Target, an HPt domain-containing protein: MRPSEYRQIIRDHLKSAYLLSDEKIDALLPGFLETLRSHLEDLEHVLNGSDMKAMNRRAGHTIKGALLNLGLKDLAAIALAIEKSCLDRKGRAEHAILVGKLKAEIEKII

Starting nanobody (VHH), numbered sequentially along the chain: EVQLLESGGGEVQPGGSLRLSCAASGSDIRFYLMSWYRQAPGKQREWVSTINVLGITKYAESVKGRFTISRDNAKNTLYLQMSSLRAEDTAVYYCARDGGFIEGGGEEPDYWGQGTLVTVKP

Predicted structure:
């Protein structure tokens, strides 16, 4: 999906779900995207953590919630799959693939 | 590193007032949903109040009309103004940051302060 398409999805969602004006969205959006970046960074550190399962549940659930707040349902579905990862040997490889996919899409928005 | 530091707790008589502060560093609280929680001796920690990025506030039923959550974005500080205090308000009060913006992003906040003790005495 193109960067401009993501930005329009977010704007449409914030208008319809929360009745925000374009002016209010313009003021808030940079901060929302900065917060999303911070959550992505937390998610990227899961496999280096001492309690991967607890960290993954927290980080995965948190970024999923933020994505839903922005109306990014398809990306939230990727975050859900990450949150549900088993994190065994095969699961860690699959987790890394899903995080990489989510990162690539989020970077188009930021 | 995100740090949340509560202050303003103390001893107060029933019916009294107290203002709690939560100074944040490493994170701009203007862009996060922020909450107060409390934990009374021997009890589970419970949610008290939340303010979202739009400034919309919510309160636990037990504190509605007596407590007011607010923030000062220039000072990066969250507040809880407590009035008409009762013995059952005695607890350690915690400041917390949620991962969401408008609605909660998860079941529990992602960062917590160390807490400040409020004691309401007869």
């Amino acid at each position: 999906m193109r960067p401009s398409e993501y930005r329009q999805i977010i704007r449409d969602h914030l208008k319809s779900a929360y009745l925000l004006s374009d002016e209010k969205i313009d003021a808030l959006l940079p901060g929302f995207l900065e917060t999303l970046r911070s959550h992505l960074e937390d998610l990227e550190h899961v496999l280096n953590g001492s309690d991967m399962k607890a960290m993954n549940r927290r980080a995965g659930h948190t970024i999923k919630g933020a994505l839903l707040n922005l109306g990014l349902k398809d990306l939230a579905a990727i975050a859900l799959a990450i949150e549900k990862s088993c994190l065994d040997r095969k699961g860690r490889a699959e987790h890394a693939i899903l995080v990489g996919k989510l990162k690539a899409e989020i970077e188009k928005i930021i | 590193e995100v740090q949340l530091l509560e202050s303003g707790g103390g001893e107060v008589q029933p019916g009294g007032s107290l203002r709690l502060s939560c100074a944040a560093s490493g994170s701009d609280i203007r862009f996060y949903l922020m909450s107060w929680y409390r934990q009374a001796p021997g009890k589970q920690r419970e949610w008290v109040s939340t303010i979202n990025v739009l400034g919309i506030t919510k309160y636990a039923e037990s504190v509605k009309g007596r407590f007011t959550i607010s923030r000062d974005n220039a000072k990066n500080t969250l507040y809880l103004q407590m009035s008409s205090l009762r013995a059952e308000d005695t607890a350690v009060y915690y400041c917390a940051r949620d991962g969401g913006f408008i609605e909660g992003g998860g079941e529990e906040p992602d960062y917590w302060g160390q807490g400040t003790l409020v004691t309401v005495k007869p």

All structures and binding effects described here are computed, not measured.

## Design 1

The binder mutation is G to T at position 106 in CDR3, where glycine grazes target H61. Under it, predicted affinity moves downward. The complex cannot be modelled reliably; threonine may restrict a loop that needs glycine's flexibility.

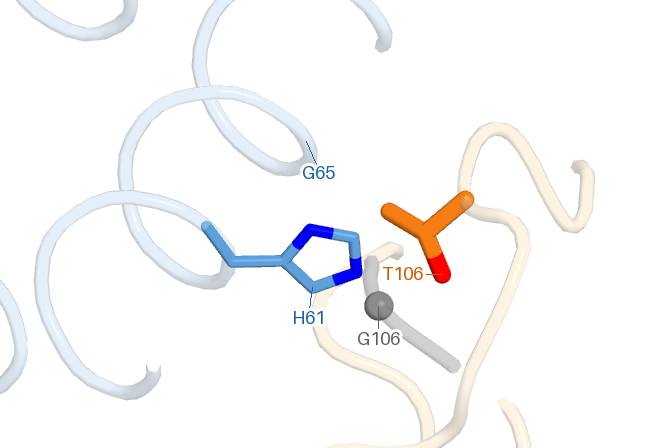
G to T at position 106 near target H61 and G65, with the old residue gray, the new one orange and the target's residues blue. Each close-up shows one of several predicted models, with close polar atoms joined by dashes; the description keeps to bonds found in a majority of the models.

## Design 2

The mutation is I to M at position 102. The isoleucine rests against target Y18, and its backbone hydrogen-bonds to target N69. With methionine, the binder is expected to bind less tightly. Its placement is uncertain, but the more flexible side chain may cost more to hold still.

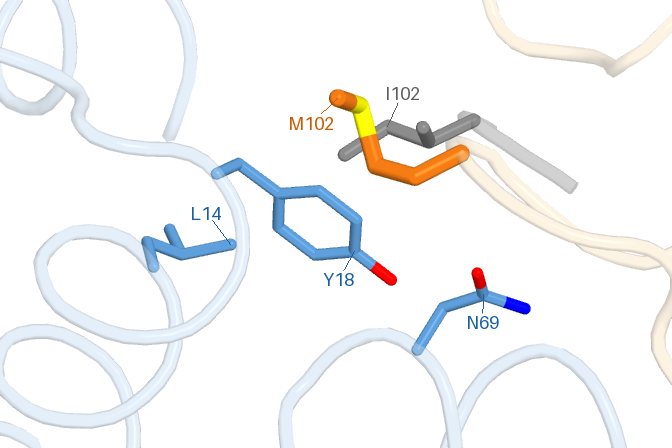
I to M at position 102, with target L14, Y18 and N69.

## Design 3

This design pairs G to A at position 99 with I to F at position 102. The old backbones hydrogen-bond to target H39 and N69 respectively, and the isoleucine touches target Y18. The pair is predicted to be roughly binding-neutral and is not kept.

Binder F102 adds target L14, F32 and N69 as packing partners, while binder A99 trades the bond to target H39 for contact with T62. The two effects may cancel.

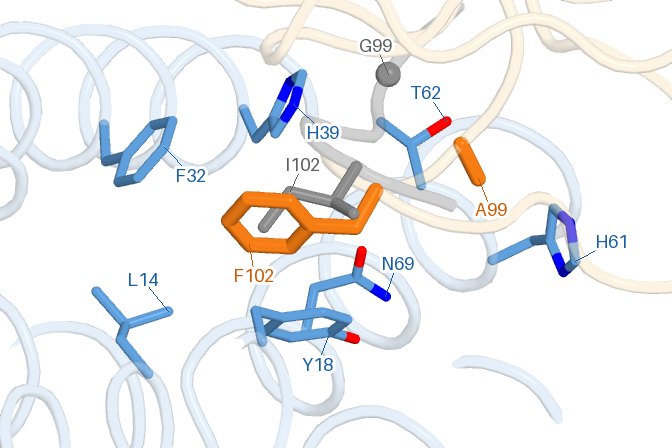
G to A at position 99 and I to F at position 102, with target Y18, F32, H39 and T62.

## Design 4

The mutations are F to L at position 101 and I to S at position 102. The phenylalanine sits among target F32, T35, A66, N69 and L70, and the isoleucine against target Y18. Under the pair, computed affinity moves sharply downward. No dependable structure emerges. Both side chains shrink and one turns polar, probably removing hydrophobic packing.

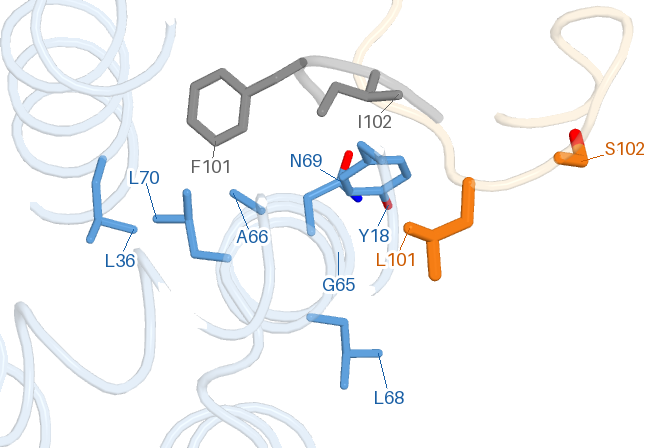
F to L at position 101 and I to S at position 102, overlaid on the parent's pose near target Y18, A66, N69 and L70.

## Design 5

This design combines I to T at position 56, E to D at position 103 and G to N at position 105. The isoleucine has no steady partner, the glutamate's backbone bonds to target N69, and the glycine brushes target G65. With all three, the binder is expected to bind about as tightly, and the parent sequence stays.

Binder D103 keeps the backbone bond and adds packing and a hydrogen bond with target Y18; the other two make no lasting contact. The additions bring no evident net benefit.

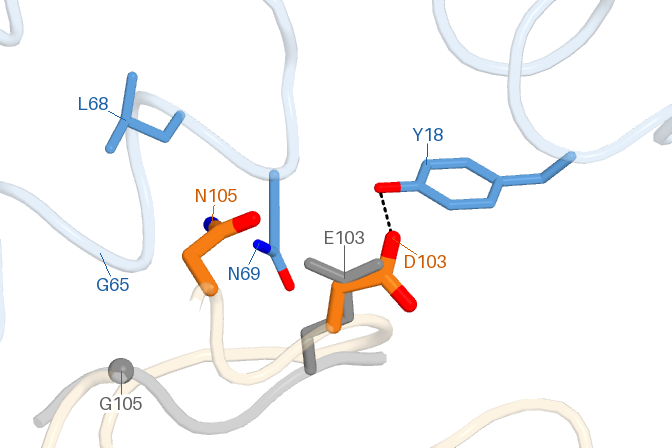
E to D at position 103 and G to N at position 105, with target Y18, G65 and N69.

## Design 6

Here I to F at position 102 stands alone, replacing the side chain beside target Y18. It is a predicted gain for binding and enters the parent sequence.

The ring reaches target L14, Y18, F32 and N69 with the backbone bond intact, and binder F31 now meets target F32. The larger aromatic group likely fills this mostly hydrophobic patch better. By comparison, alanine at position 99 appears to have cancelled that benefit in design 3.

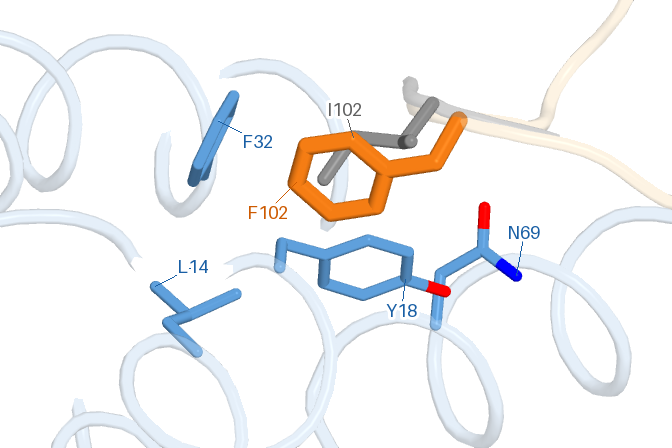
I to F at position 102, with target L14, Y18, F32 and N69.

## Design 7

The mutations are I to T at position 56, F to I at position 102 and E to D at position 103. The isoleucine lacks a steady partner, the ring spans the patch around target Y18, and the glutamate's backbone bonds to target N69. Under these mutations, modelled affinity moves downward.

Binder I102 packs only against target Y18, and binder F31 loses target F32. Binder D103 bonds to target Y18 instead of N69. Losing the ring is the likeliest cause.

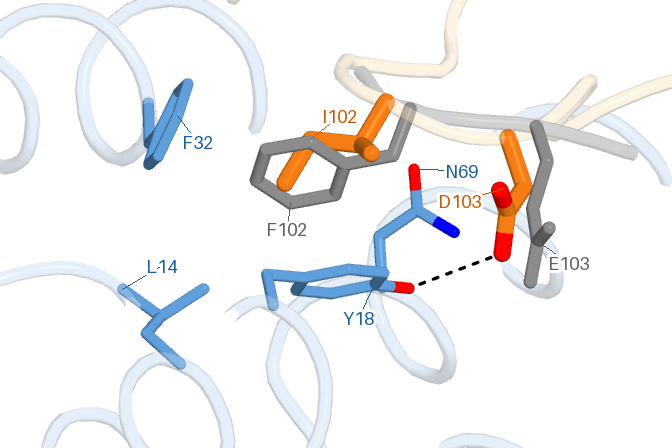
F to I at position 102 and E to D at position 103, with target L14, Y18, F32 and N69.

## Design 8

L to N at position 54 in CDR2 accompanies E to Y at position 103. The leucine touches target L20, and the glutamate's backbone bonds to target N69. With both, the binder is expected to bind less tightly.

Binder N54 still meets target L20, and binder V53 gains target L28, but the tyrosine only skims target Y18 and N69. Either the lost backbone bond or a polar amide against leucine could be responsible.

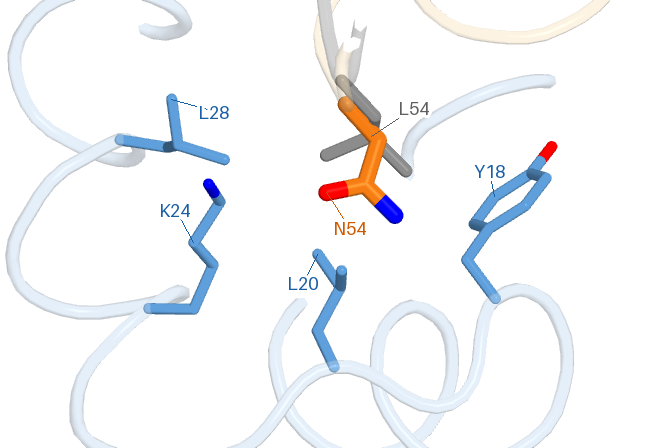
L to N at position 54, with target Y18, L20, K24 and L28.

## Design 9

This design makes F to Y at position 31 in CDR1 and G to S at position 99. The phenylalanine lies against target L28, G31 and F32 with a backbone bond to T35; the glycine bonds to target H39. The pair is a computed gain for binding, and both join the parent sequence.

Binder Y31 retains only target G31 and F32. Binder S99 contacts target H61 and T62 and bonds backbone to backbone with A66. Binder F102 reaches target L20, while binder E108 and D110 hydrogen-bond to target H61 and T62 respectively, though D110 stops packing against target R58. A better-seated CDR3 is plausible, but neither mutation is tested alone.

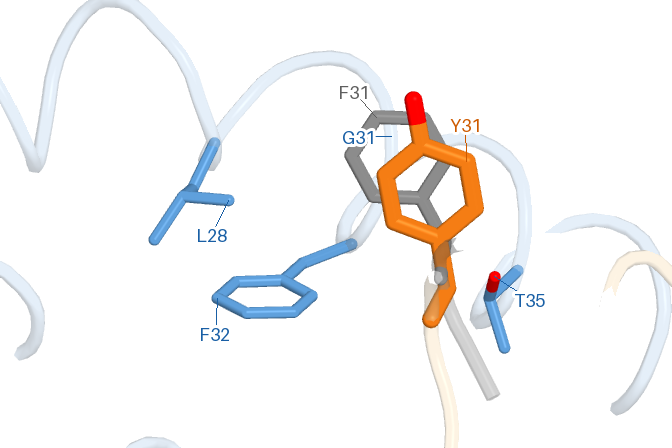
F to Y at position 31, with target L28, G31, F32 and T35.

## Design 10

The mutations are R to Q at position 97, F to Q at position 101 and F to V at position 102. The arginine grazes target H39 and T62, while both rings press on target F32, N69 and nearby residues. Under this set, predicted affinity moves steeply downward. The binding geometry is unresolved, but losing both rings probably strips out the interface's core.

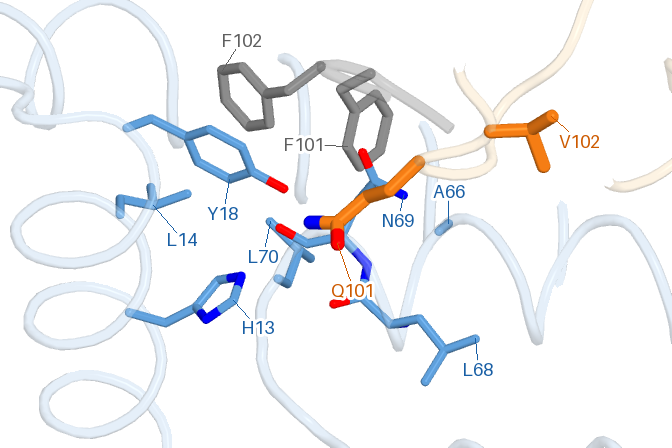
F to Q at position 101 and F to V at position 102, overlaid on the parent's pose near target L14, Y18, A66 and L70.

## Design 11

This design combines F to S at position 102, G to M at position 104 and G to R at position 106. The ring covers the patch around target Y18; the glycines lightly touch target N69 and H61 respectively. With these mutations, the binder is expected to bind far less tightly. No reliable complex results. Serine cannot fill the ring's space, and the two bulky additions may also distort the loop.

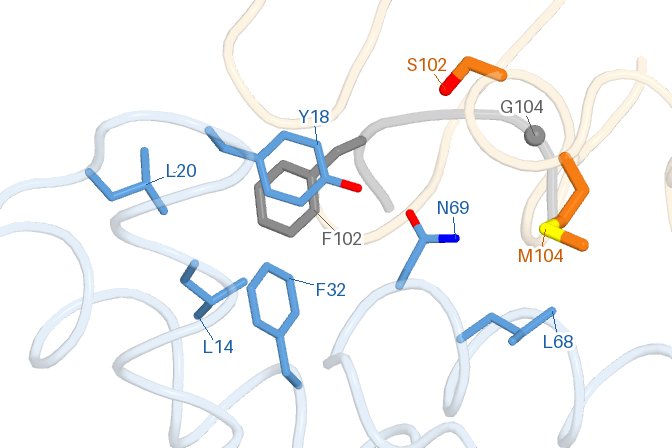
F to S at position 102 and G to M at position 104, overlaid on the parent's pose near target L14, Y18, F32 and N69.

## Design 12

The sole mutation is G to A at position 100, where glycine brushes target G65 and N69. It is a large predicted loss for binding.

The alanine only grazes target N69. Binder S99 loses its contact with target H61 and its bond to A66, and binder E103 loses a hydrogen bond to target Y18. Next to serine, the added methyl group seems to shift the loop.

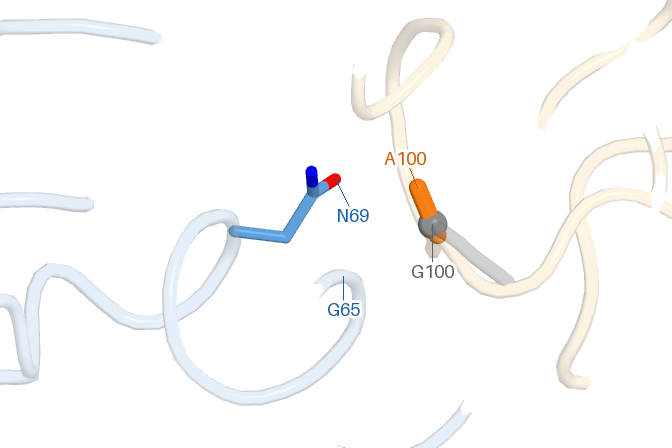
G to A at position 100, with target G65 and N69.

## Design 13

The mutations are R to L at position 30 and E to D at position 108. The arginine has no persistent contact, and the glutamate's backbone bonds to target H61. Under the pair, computed affinity moves downward. Binder D108 keeps that bond and binder L30 finds no partner, so the contacts do not explain the result.

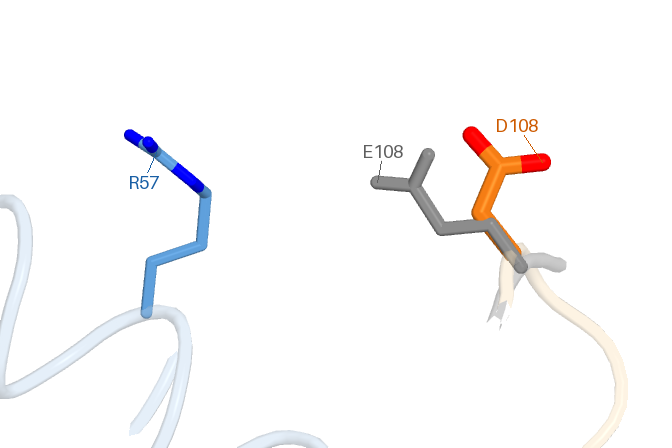
E to D at position 108, with target R57.

## Design 14

This design makes I to T at position 56, S to G at position 99 and G to A at position 100. The isoleucine has no steady partner, the serine engages target H61, T62 and A66, and the glycine skims target G65 and N69. With all three, the binder is expected to bind more tightly, and this becomes the parent sequence.

Binder A100 settles against target A66 and binder D110 regains target R58. Binder T56 and G99 make no lasting contact, and binder F101 and E108 lose backbone bonds. Given design 12, glycine at position 99 may let the loop accommodate the alanine, although a role for T56 cannot be excluded.

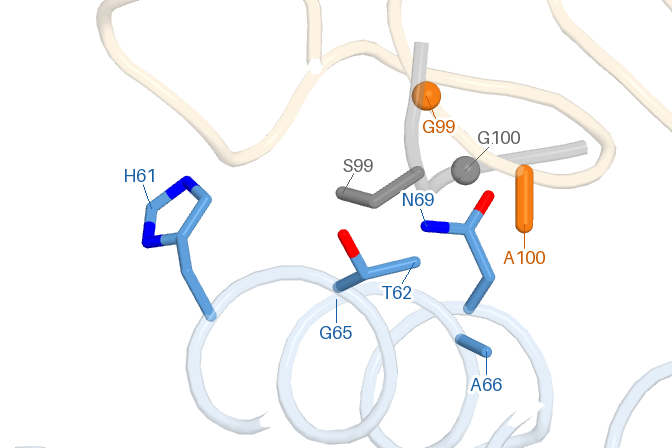
S to G at position 99 and G to A at position 100, with target H61, T62, G65, A66 and N69.

## Design 15

The mutations are R to V at position 30, F to L at position 101 and G to H at position 105. The arginine grazes target L28, the ring nestles among target F32, T35, A66, N69 and L70, and the glycine has no steady partner. The set is a large modelled loss for binding. The binder cannot be placed with confidence. Leucine at position 101, shared with design 4, may be too small, but is never tested alone.

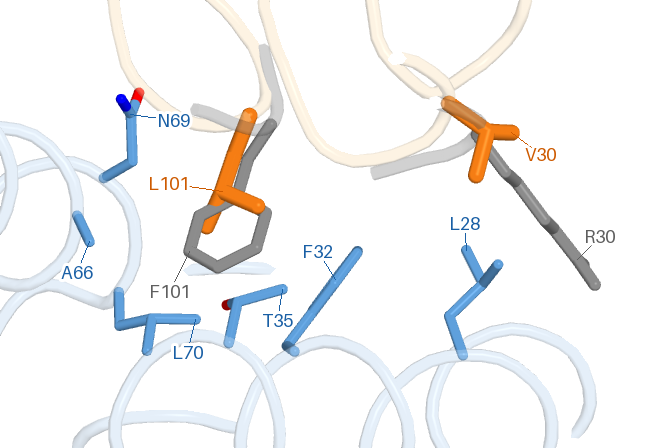
R to V at position 30 and F to L at position 101, with target L28, F32, A66 and L70.

## Design 16

This design combines R to Q at position 97, F to I at position 102 and E to H at position 107. The arginine brushes target H39 and T62, the ring contacts target L14, Y18, L20, F32 and N69, and the glutamate skims target H61. Under these mutations, predicted affinity moves far downward.

Binder I102 packs only against target Y18, and binder Y31, Y32 and A100 lose contacts. New ones, including binder H107 against target H61, do not compensate. The missing ring probably contributes, as in design 7.

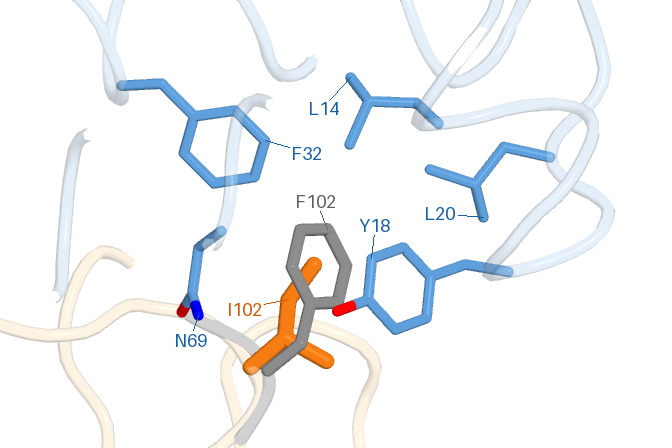
F to I at position 102, with target L14, Y18, L20, F32 and N69.

## Design 17

The mutations are V to W at position 53, F to R at position 101 and E to A at position 103. The valine touches target F32, the ring lies between target F32 and L70, and the glutamate bonds to target Y18 and N69. With these, the binder is expected to bind much less tightly. No trustworthy structure results. A charge in the ring's largely nonpolar site is one likely cost, though all three may contribute.

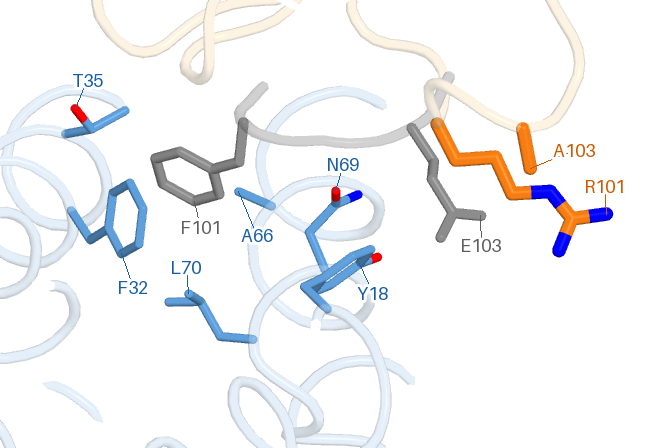
F to R at position 101 and E to A at position 103, overlaid on the parent's pose near target Y18, F32, N69 and L70.

## Design 18

V to Y at position 53 replaces a small side chain resting on target F32. It is a large predicted loss for binding. The tyrosine touches target L28 and F32, but binder Y31 loses target F32 and binder F102 loses target L20. Its bulk probably displaces these other binder residues.

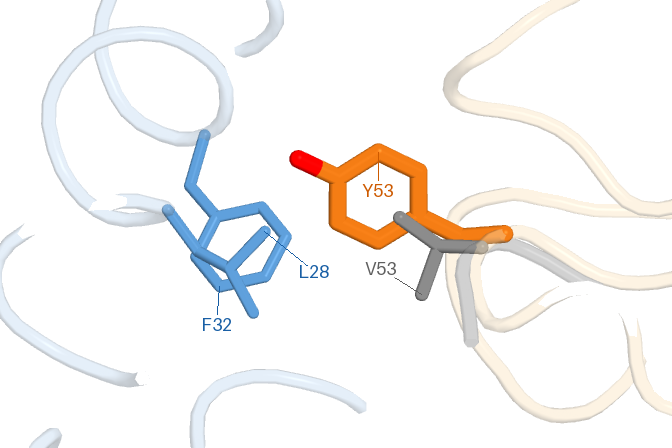
V to Y at position 53, with target L28 and F32.

## What the predictions favor

Design 14 is the best overall, with a confidently modelled interface and far stronger predicted binding than the start. It carries F to Y at position 31, I to T at position 56, G to A at position 100 and I to F at position 102.

Final sequence: EVQLLESGGGEVQPGGSLRLSCAASGSDIRYYLMSWYRQAPGKQREWVSTINVLGTTKYAESVKGRFTISRDNAKNTLYLQMSSLRAEDTAVYYCARDGAFFEGGGEEPDYWGQGTLVTVKP

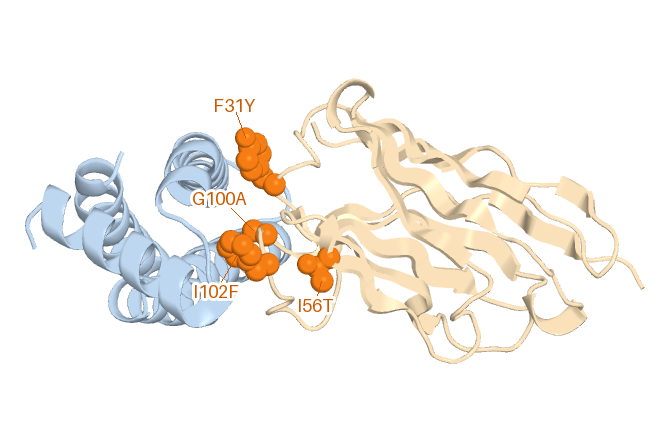
The final complex, with the target pale blue, the binder pale orange and side chains that differ from the start as orange spheres.

The predictions favor two adjacent aromatic rings in CDR3: binder F101 against target F32, T35, A66, N69 and L70, and binder F102 across target L14, Y18, L20, F32 and N69. Just before them, tiny residues are preferred and appear interdependent, with binder G99 and A100 together in the best design.

Around this core, the favored binder has a compact V53 on target F32, a nonpolar L54 on target L20, and aromatic residues at positions 31 and 32 along the target helix from G31 to H39. Binder E103 supplies hydrogen bonds to target Y18 and N69, and binder D110 to target R58 and T62.

The predictions argue against smaller or polar replacements for either CDR3 ring, bulk at position 53, alanine at position 100 beside serine at 99, and larger residues in place of binder G106.